# Design review: a minibinder for a DUF5069 protein

The target is a DUF5069 domain-containing protein from a Vulcanimicrobiota bacterium.

Target sequence: MNWPAVMDALDLTKRPPRSPRELLPGLQLFMAARTVDKLRATLPGGNIGDYQITGFSSSLLNALGVAEGVLRKVIAEAASEEEVARWIREHTDPERYHEINAKLEGRTVGERLNDPEFLRRYPSARNLPPETSRLDHLVVDDAESFREGSI

Starting binder: PKLDTDEDIVDYAVEILLDEKRAERFYNFLQEELKDERYDRREKNIILRLIYMVELVSDHEVSEEQIRKWLRKMLAQGAKPKVVKVLRKFAASQ

In silico complex, binder last:
């Protein structure tokens, strides 16, 4: 079996995963592209760095009823992202995607400002309007992580 | 095992991965290592990457050259101290 070049290229110590709002081709799911990037980084040849398959990625997989290990194997065997997106669409319920997206997007920074562990992990959250979607907060946090580690 | 150079490390790991019974024992060993709560997130991620490599080699016909490429890249990305520790600990447990 030839391993696709996609598996060999993804190093999340060099750049963040895609934005939570960025979509896989033909798949109307927030967090899906970002979750695929993180899973690719766990495969041989990748580097996930300090990222984890937790938080909104875990919430997405649970809402879809897809086991992390199953999706990782699908990604490892796929020749393209289109194949991954197709697999997800064929093994989940697309009628649920709008509800899933709304639920993810509706999570706000303000909901977590009284959680000391959240604030320790994401200190920049104090500086955002409390109504900011936590999906958008992840992009801010990504930018902070790579701006400080410019070497 | 001799684990002094990158190629020594790669050679030993390849021997494990290409031997079905040793790979199974290594897989089980890595799963137990992952339970150690003293490891930080980066250390746990390195152990997880080794686990996933064993799984892929077990499930697919992966060439020795491809395995060597994966291991060399992993060592070059800063995983070497942890990989060496894991391999030494595994070797001592055999």
């Amino acid at each position: 079996m030839n391993w696709p070049a996609v598996m060999d290229a993804l190093d999340l110590t060099k750049r963040p995963p895609r934005s939570p709002r960025e979509l896989l081709p033909g798949l109307q799911l927030f967090m899906a592209a970002r979750t695929v990037d993180k899973l690719r980084a766990t495969l041989p040849g990748g580097n996930i760095g300090d990222y984890q398959i937790t938080g909104f990625s875990s919430s997405l997989l649970n809402a879809l009823g897809v086991a992390e290990g199953v999706l990782r194997k699908v990604i490892a065997e796929a020749a393209s992202e289109e194949e991954v997106a197709r697999w997800i669409r064929e093994h989940t319920d697309p009628e649920r995607y709008h509800e899933i997206n709304a639920k993810l997007e509706g999570r706000t920074v303000g909901e977590r400002l009284n959680d000391p562990e959240f604030l320790r992990r994401y200190p920049s959250a104090r500086n955002l309007p409390p109504e900011t979607s936590r999906l958008d907060h992840l992009v801010v946090d990504d930018a902070e992580s790579f701006r400080e580690g410019s070497i | 095992p001799k684990l002094d150079t990158d190629e020594d490390i790669v050679d030993y790991a390849v021997e494990i991965l290409l031997d079905e019974k040793r790979a199974e024992r290594f897989y089980n060993f890595l799963q137990e290592e992952l339970k150690d709560e003293r490891y930080d997130r980066r250390e746990k991620n390195i152990i997880l990457r080794l686990i996933y490599m064993v799984e892929l080699v077990s499930d697919h016909e992966v060439s020795e050259e491809q395995i060597r490429k994966w291991l060399r890249k992993m060592l070059a990305q800063g995983a070497k101290p942890k990989v060496v520790k894991v391999l030494r600990k595994f070797a001592a447990s055999q």

Every structure and binding effect described here is computed rather than measured.

## Helices 3 and 4 along the target's loop

The first candidate changes the binder's R to L at position 42, M to V at 53 and Q to N at 77, which renders it less potent in predicted binding. In the parent sequence, R42 and M53 on helix 3 respectively form a salt bridge with target D50 and rest on target P44, while Q77 on helix 4 lies against target N47. The candidate cannot be placed reliably on the target. Losing a charge and shortening two side chains may both contribute. The starting sequence stays the parent.

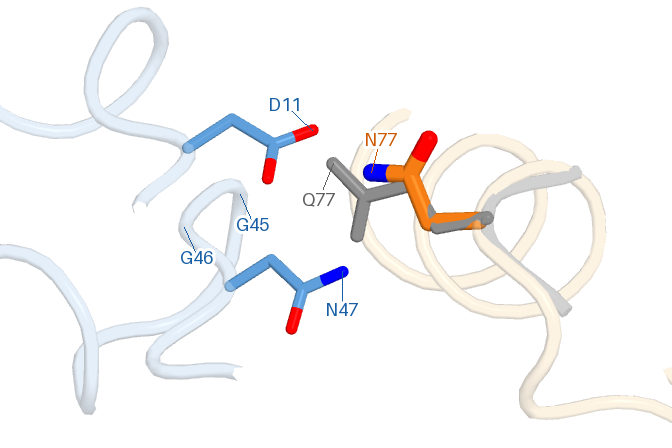
Q to N at position 77, overlaid on the parent's pose, with the old side chain gray, the new one orange and target D11, G45, G46 and N47 blue. Throughout, dashed lines are the polar contacts of just the one model drawn; only those that persist from model to model count as bonds in the text.

The next candidate combines R to Q at position 41 with W to F at 70, and the predicted direction for binding is downward. The parent's R41, on helix 3, hydrogen-bonds to the backbone of target D50 and touches target Q52, though it sits near the like charge of target R121. Binder W70, on helix 4, covers target W3 and P44. No dependable pose emerges; the smaller ring may cost more than removing the charge gains.

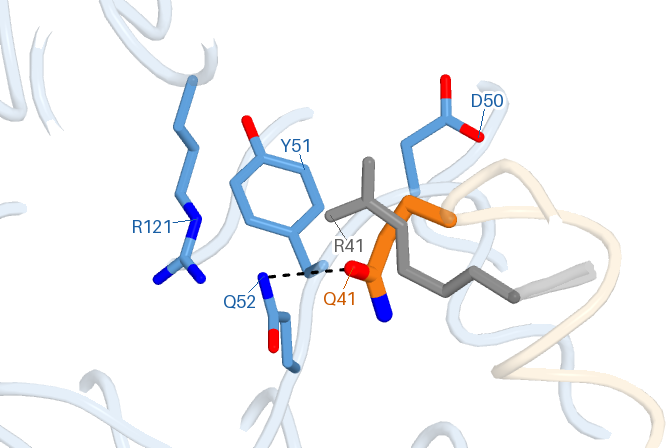
R to Q at position 41, beside target D50, Y51, Q52 and R121.

With I to V at position 9, R to N at 41 and L to Y at 56, predicted binding gets much better. On helix 3, L56 lay against target W3 and P44, whereas Y56 spans target P44 and A76. Binder N41 only grazes target D50 but brings no positive charge near target R121. Position 9, on helix 1, has no lasting contact either way. The aromatic ring and reduced repulsion plausibly outweigh the packing lost by binder M53, H60 and W70 against target P44, M1 and W3, respectively, though no edit is isolated. All three enter the parent sequence.

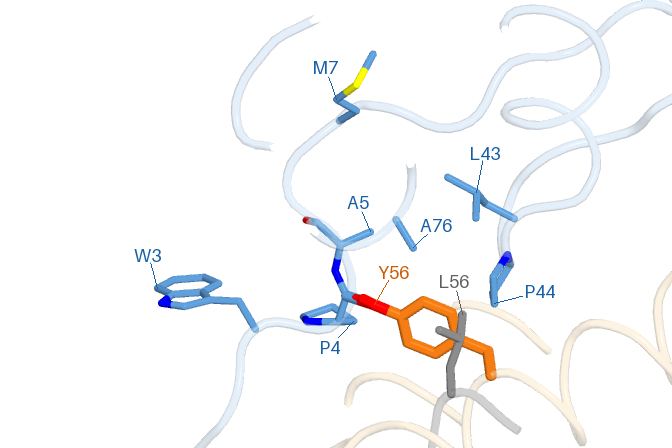
L to Y at position 56, among target residues including W3, L43, P44 and A76.

Given N to Y at position 41, N to T at 45 and S to F at 63, the binder is predicted to bind far less readily. Its Y41 gains hydrogen bonds to the backbone of target D50 and Y51, loop residue F63 reaches target W3, and R42 pairs with target D50. However, N45 on helix 3 had a hydrogen bond to the backbone of target G49, and T45 merely brushes target I48 and G49. That loss may outweigh all the additions. The edits are dropped.

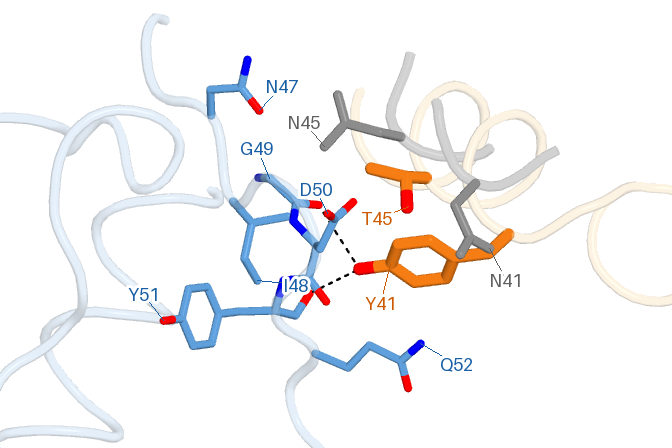
N to Y at position 41 and N to T at 45, along target N47 through Q52.

## The end of helix 3, the adjoining loop and helix 4

Changing E to G at position 55, H to N at 60 and S to D at 63 renders the binder much less potent in modelled binding. In the parent sequence, E55 forms a salt bridge with target R72, loop residue H60 hydrogen-bonds to target E77, and S63 has no stable partner. The candidate's placement is uncertain. Glycine cannot keep the salt bridge and may also loosen helix 3.

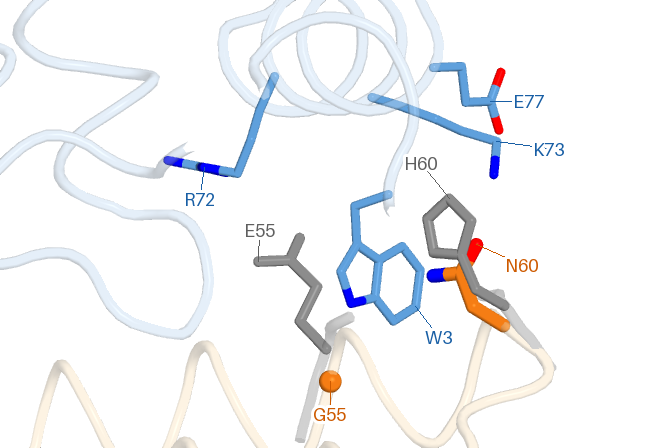
H to N at position 60 and E to G at 55, with target W3, R72, K73 and E77.

For R to E at position 49, Q to N at 66 and W to V at 70, predicted binding points sharply downward. The parent's R49, on helix 3, lies along target N47, W70 covers target P44 and G45, and Q66 makes no persistent contact. With no reliable pose to inspect, the likely costs are the charge reversal and the loss of a broad ring over the target's loop.

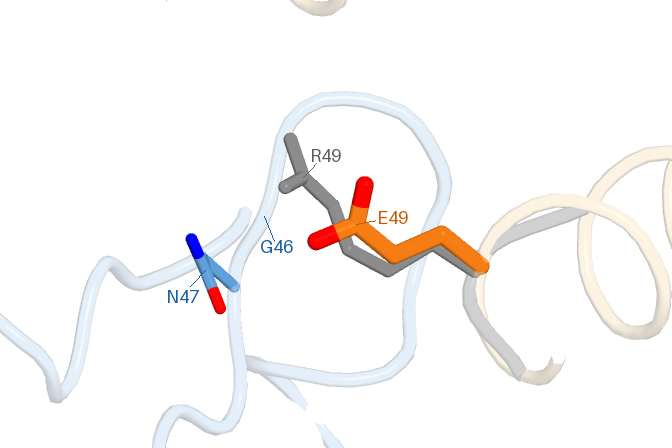
R to E at position 49, overlaid on the parent's pose beside target G46 and N47.

When it comes to P to M at position 1, H to N at 60 and W to Y at 70, expected binding gets much worse. The binder's first residue has no steady target partner, so suspicion falls on H60, which bonds to target E77, and W70, over target P44 and G45. The complex is poorly defined. Tyrosine may be an inadequate substitute for tryptophan, but the edit at 60 could equally be responsible.

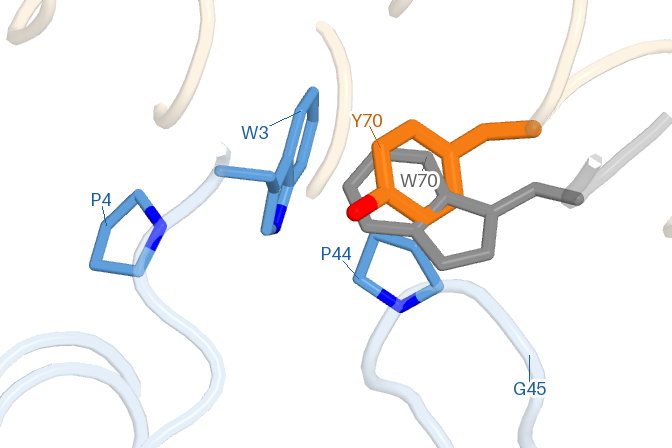
W to Y at position 70, near target W3, P4, P44 and G45.

Carrying E to W at position 55 and V to I at 62, the binder is modelled as binding far less readily. Its salt bridge from E55 to target R72 gives way to W55 leaning on target K73, while loop position 62 stays unengaged. Binder R42 and D59 gain salt bridges with target D50 and K73, respectively, but D59 also nears the like charge of target E77. The exchange of charge pairs appears unfavorable overall, and the parent sequence stands.

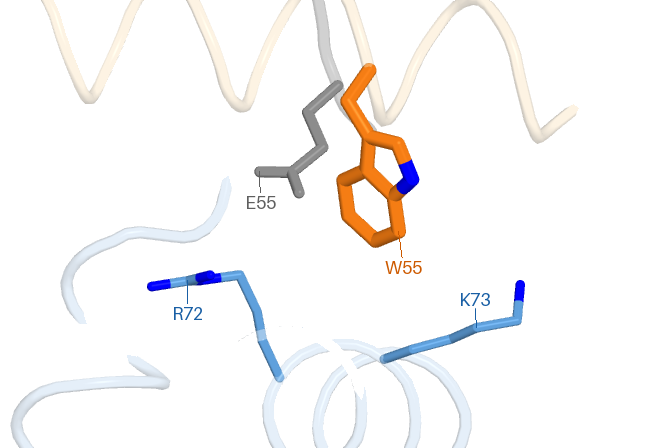
E to W at position 55, beside target R72 and K73.

## Helix 3 and the supporting helices

Together, N to Q at position 41, N to M at 45 and E to V at 55 render predicted binding much weaker. The parent's N41 only skims target D50, but N45 bonds to the backbone of target G49 and E55 pairs with target R72. Methionine and valine cannot reproduce those polar interactions, which may explain why no convincing pose is found.

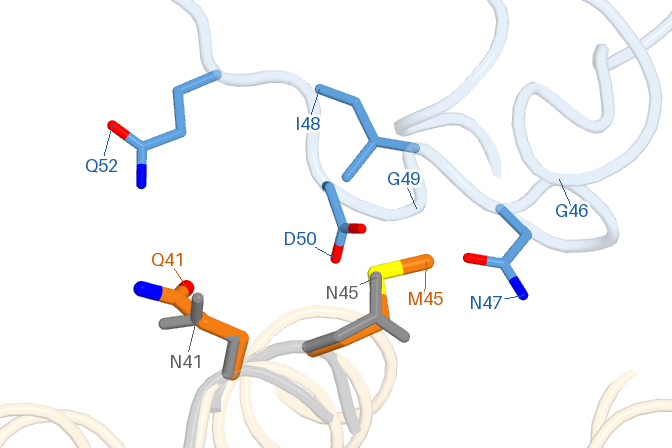
N to M at position 45 and N to Q at 41, overlaid on the parent's pose near target I48, G49, D50 and Q52.

The next candidate has Y to K at position 27 and L to V at 71, and predicted binding moves strongly upward. Neither position, on helices 2 and 4 respectively, holds a target contact before or after. Elsewhere, binder N41 now rests on target Q52, R42 forms a salt bridge with target D50, and R49 hydrogen-bonds to target N47. The edits may adjust how the helices settle together, but the contacts do not reveal how. Both are carried forward.

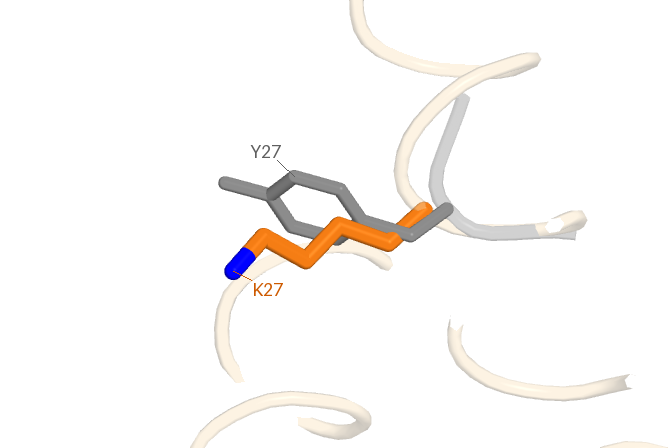
Y to K at position 27, with no target residue close enough to be drawn.

## Contacts around target P44 to D50

With Q to W at position 66, K to H at 73 and Q to T at 77, all on helix 4, computed binding gets much worse. In the new parent sequence, binder K73 hydrogen-bonds to the backbone of target G45, Q77 bonds to target D11 and N47, and Q66 has no regular partner. The candidate has no trustworthy pose. Histidine and threonine may be too short to reach the same groups.

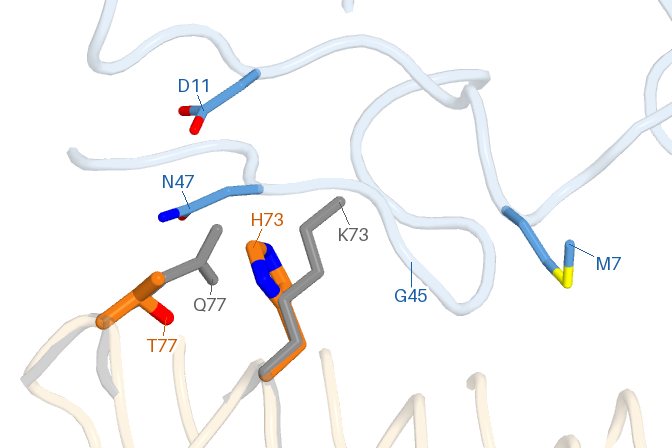
K to H at position 73 and Q to T at 77, overlaid on the parent's pose with target M7, D11, G45 and N47.

After R to K at position 42, M to L at 53 and D to E at 59, the binder is expected to bind far less readily. Its L53 still sits on target P44, but the salt bridges from 42 to target D50 and from 59 to target K73 fade to glancing contacts. Hydrogen bonds from binder N41 to target Q52 and from R49 to target G46 also disappear, as does Y56's packing against target A76. Every charge is conserved, so side-chain length and shape seem to matter too.

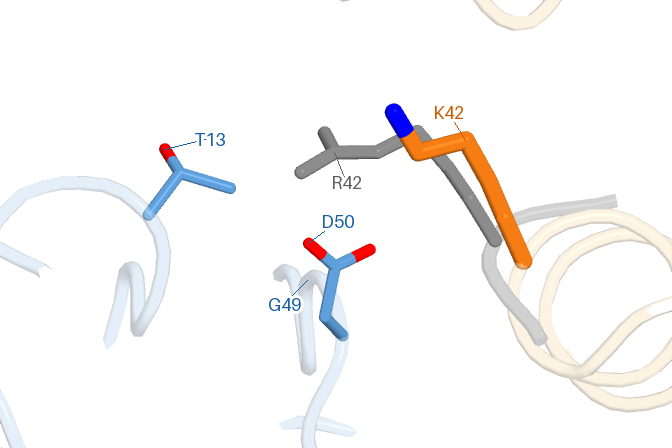
R to K at position 42, near target T13, G49 and D50.

Changing R to K at position 49, M to Q at 53 and Q to M at 66 leaves the binder much less potent in predicted binding. The parent's R49 hydrogen-bonds to both target N47 and the backbone of target G46, M53 lies on target P44, and Q66 remains unengaged. The new arrangement is uncertain. Lysine offers fewer hydrogen-bonding directions than arginine, and polar glutamine is probably a poorer partner for a proline ring.

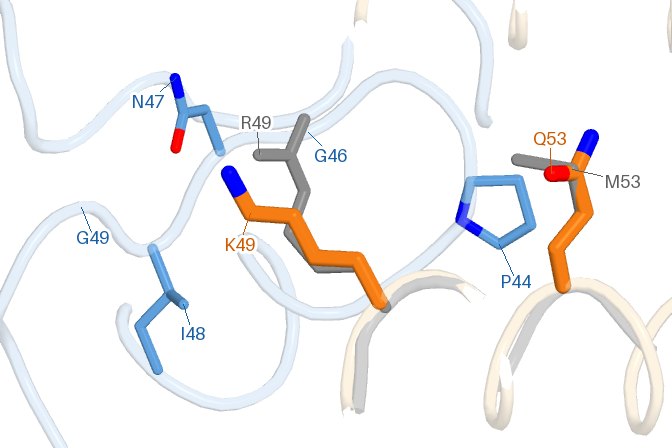
R to K at position 49 and M to Q at 53, overlaid on the parent's pose near target P44, G46 and N47.

## The target-facing side of helix 3

For N to W at position 45, Y to W at 52 and Y to E at 56, the predicted direction of binding is steeply downward. The parent's N45 tucks against target I48 and bonds to the backbone of target G49 and Y51. Its Y52 touches target T42 and hydrogen-bonds to target R72, while Y56 covers target P44 and A76. No pose is well supported, perhaps because the tryptophans crowd the interface and glutamate brings a charge to a nonpolar patch.

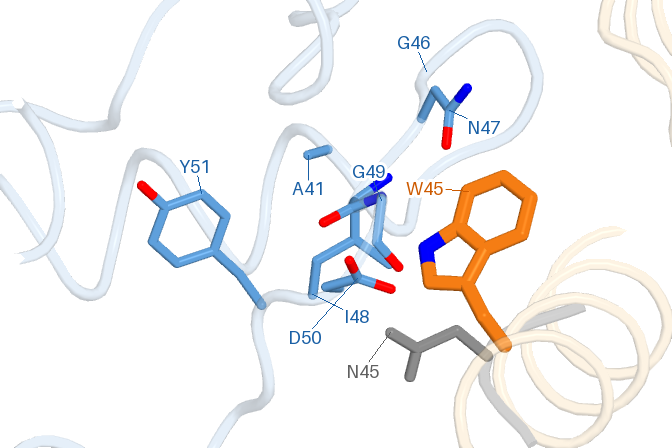
N to W at position 45, overlaid on the parent's pose near target I48, G49 and Y51.

As for N to Y at position 45 with H to K at 60, modelled binding gets much worse. These edits replace the amide that holds the backbone of target G49 and Y51 and the histidine that bonds to target E77. The candidate cannot be positioned with confidence. Lysine could in principle pair with that glutamate, making the bulky tyrosine the likelier problem, though neither is tested alone.

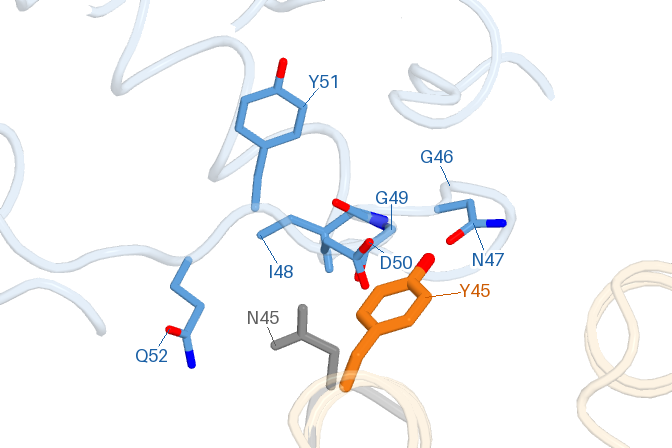
N to Y at position 45, overlaid on the parent's pose along target G46 through Q52.

With N to I at position 41, Y to V at 52 and Y to F at 56, the binder is predicted to bind more readily. Its I41 gives up a hydrogen bond to target Q52 and lies against both target D50 and Q52. V52 loses the hydrogen bond to target R72 but adds target L43 to its packing with T42 and R72. F56 keeps target P44 and A76, suggesting that the hydroxyl is dispensable. Nonpolar fit seems to suit these sites as a group, and all three edits join the parent sequence.

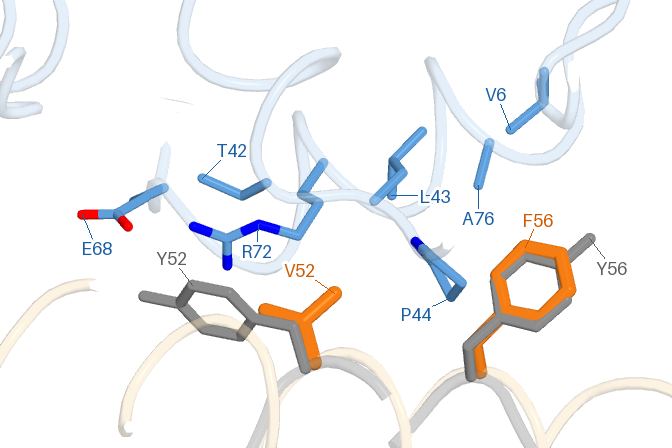
Y to V at position 52 and Y to F at 56, with target T42, L43, P44, R72 and A76.

Editing N to L at position 45, V to A at 52 and W to L at 70 renders expected binding much weaker. Leucine is close to asparagine in size, but its side chain cannot bond to the backbone of target G49 and Y51. The other edits shrink the surfaces that binder V52 offers target T42, L43 and R72 and that W70 offers target P44. Any of these could contribute, and there is no reliable pose to distinguish them.

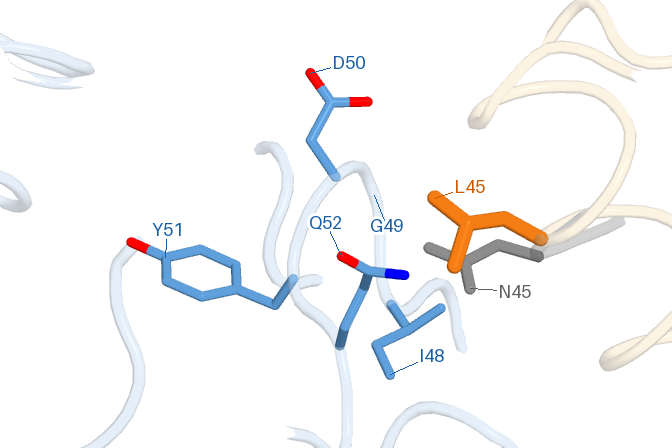
N to L at position 45, overlaid on the parent's pose along target I48 through Q52.

For R to H at position 42, L to D at 48 and R to L at 49, predicted binding heads sharply downward. The parent's R42 pairs with target D50, R49 bonds to target G46 and N47, and L48 lightly touches target T42 and R72. The candidate's pose is unresolved. Removing both arginines probably strips away much of the polar hold on the loop, with no sign that aspartate compensates by pairing with target R72.

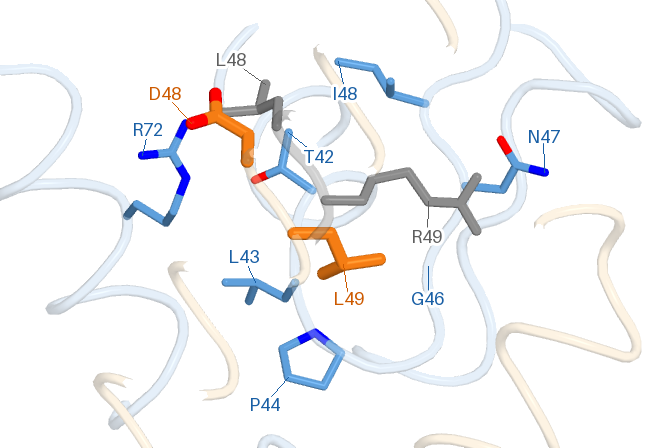
R to L at position 49 and L to D at 48, near target T42, G46, N47 and R72.

## What the target favors

The best design, predicted to bind far better than the start and with a confidently modelled interface, carries V9, K27, I41, V52, F56 and V71.

Final binder: PKLDTDEDVVDYAVEILLDEKRAERFKNFLQEELKDERYDIREKNIILRLIVMVEFVSDHEVSEEQIRKWVRKMLAQGAKPKVVKVLRKFAASQ

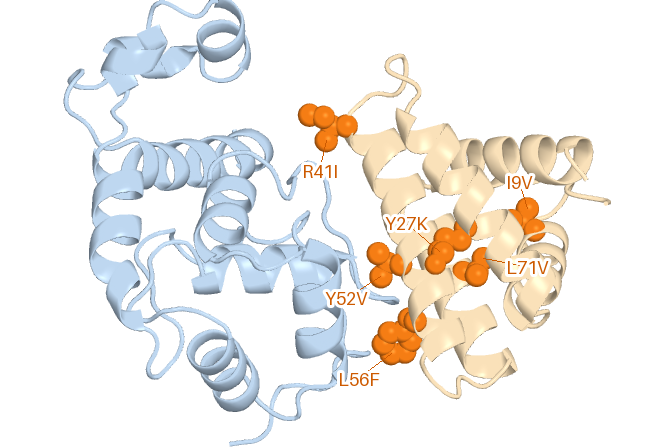
The final complex, with the target pale blue, the binder pale orange and side chains that differ from the start as orange spheres.

The predictions favor a precise polar hold on the target's loop from G45 to Y51. On helix 3, binder N45 bonds to the backbone of target G49 and Y51, R49 holds target G46 and N47, and R42 pairs with target D50. From helix 4, binder K73 and Q77 reach target G45 and N47, respectively. Outside that loop, binder D59 pairs with target K73.

Alongside these they favor nonpolar packing: binder M53, F56 and W70 around target P44, with F56 extending to target A76; a compact valine at 52 against target T42, L43 and R72; and an uncharged isoleucine at 41, where arginine sat near target R121. Binder K27 and V71 are worth keeping together despite making no steady target contact.

The predictions argue against replacing binder N45, R42, R49, M53 or W70, even with similar residues, and against a negative charge at 56. Edits to binder E55 and H60 also accompany large losses, although neither is among the final contacts. Every candidate carries several edits, so these preferences rest on combinations, and the contribution of any single position remains an inference.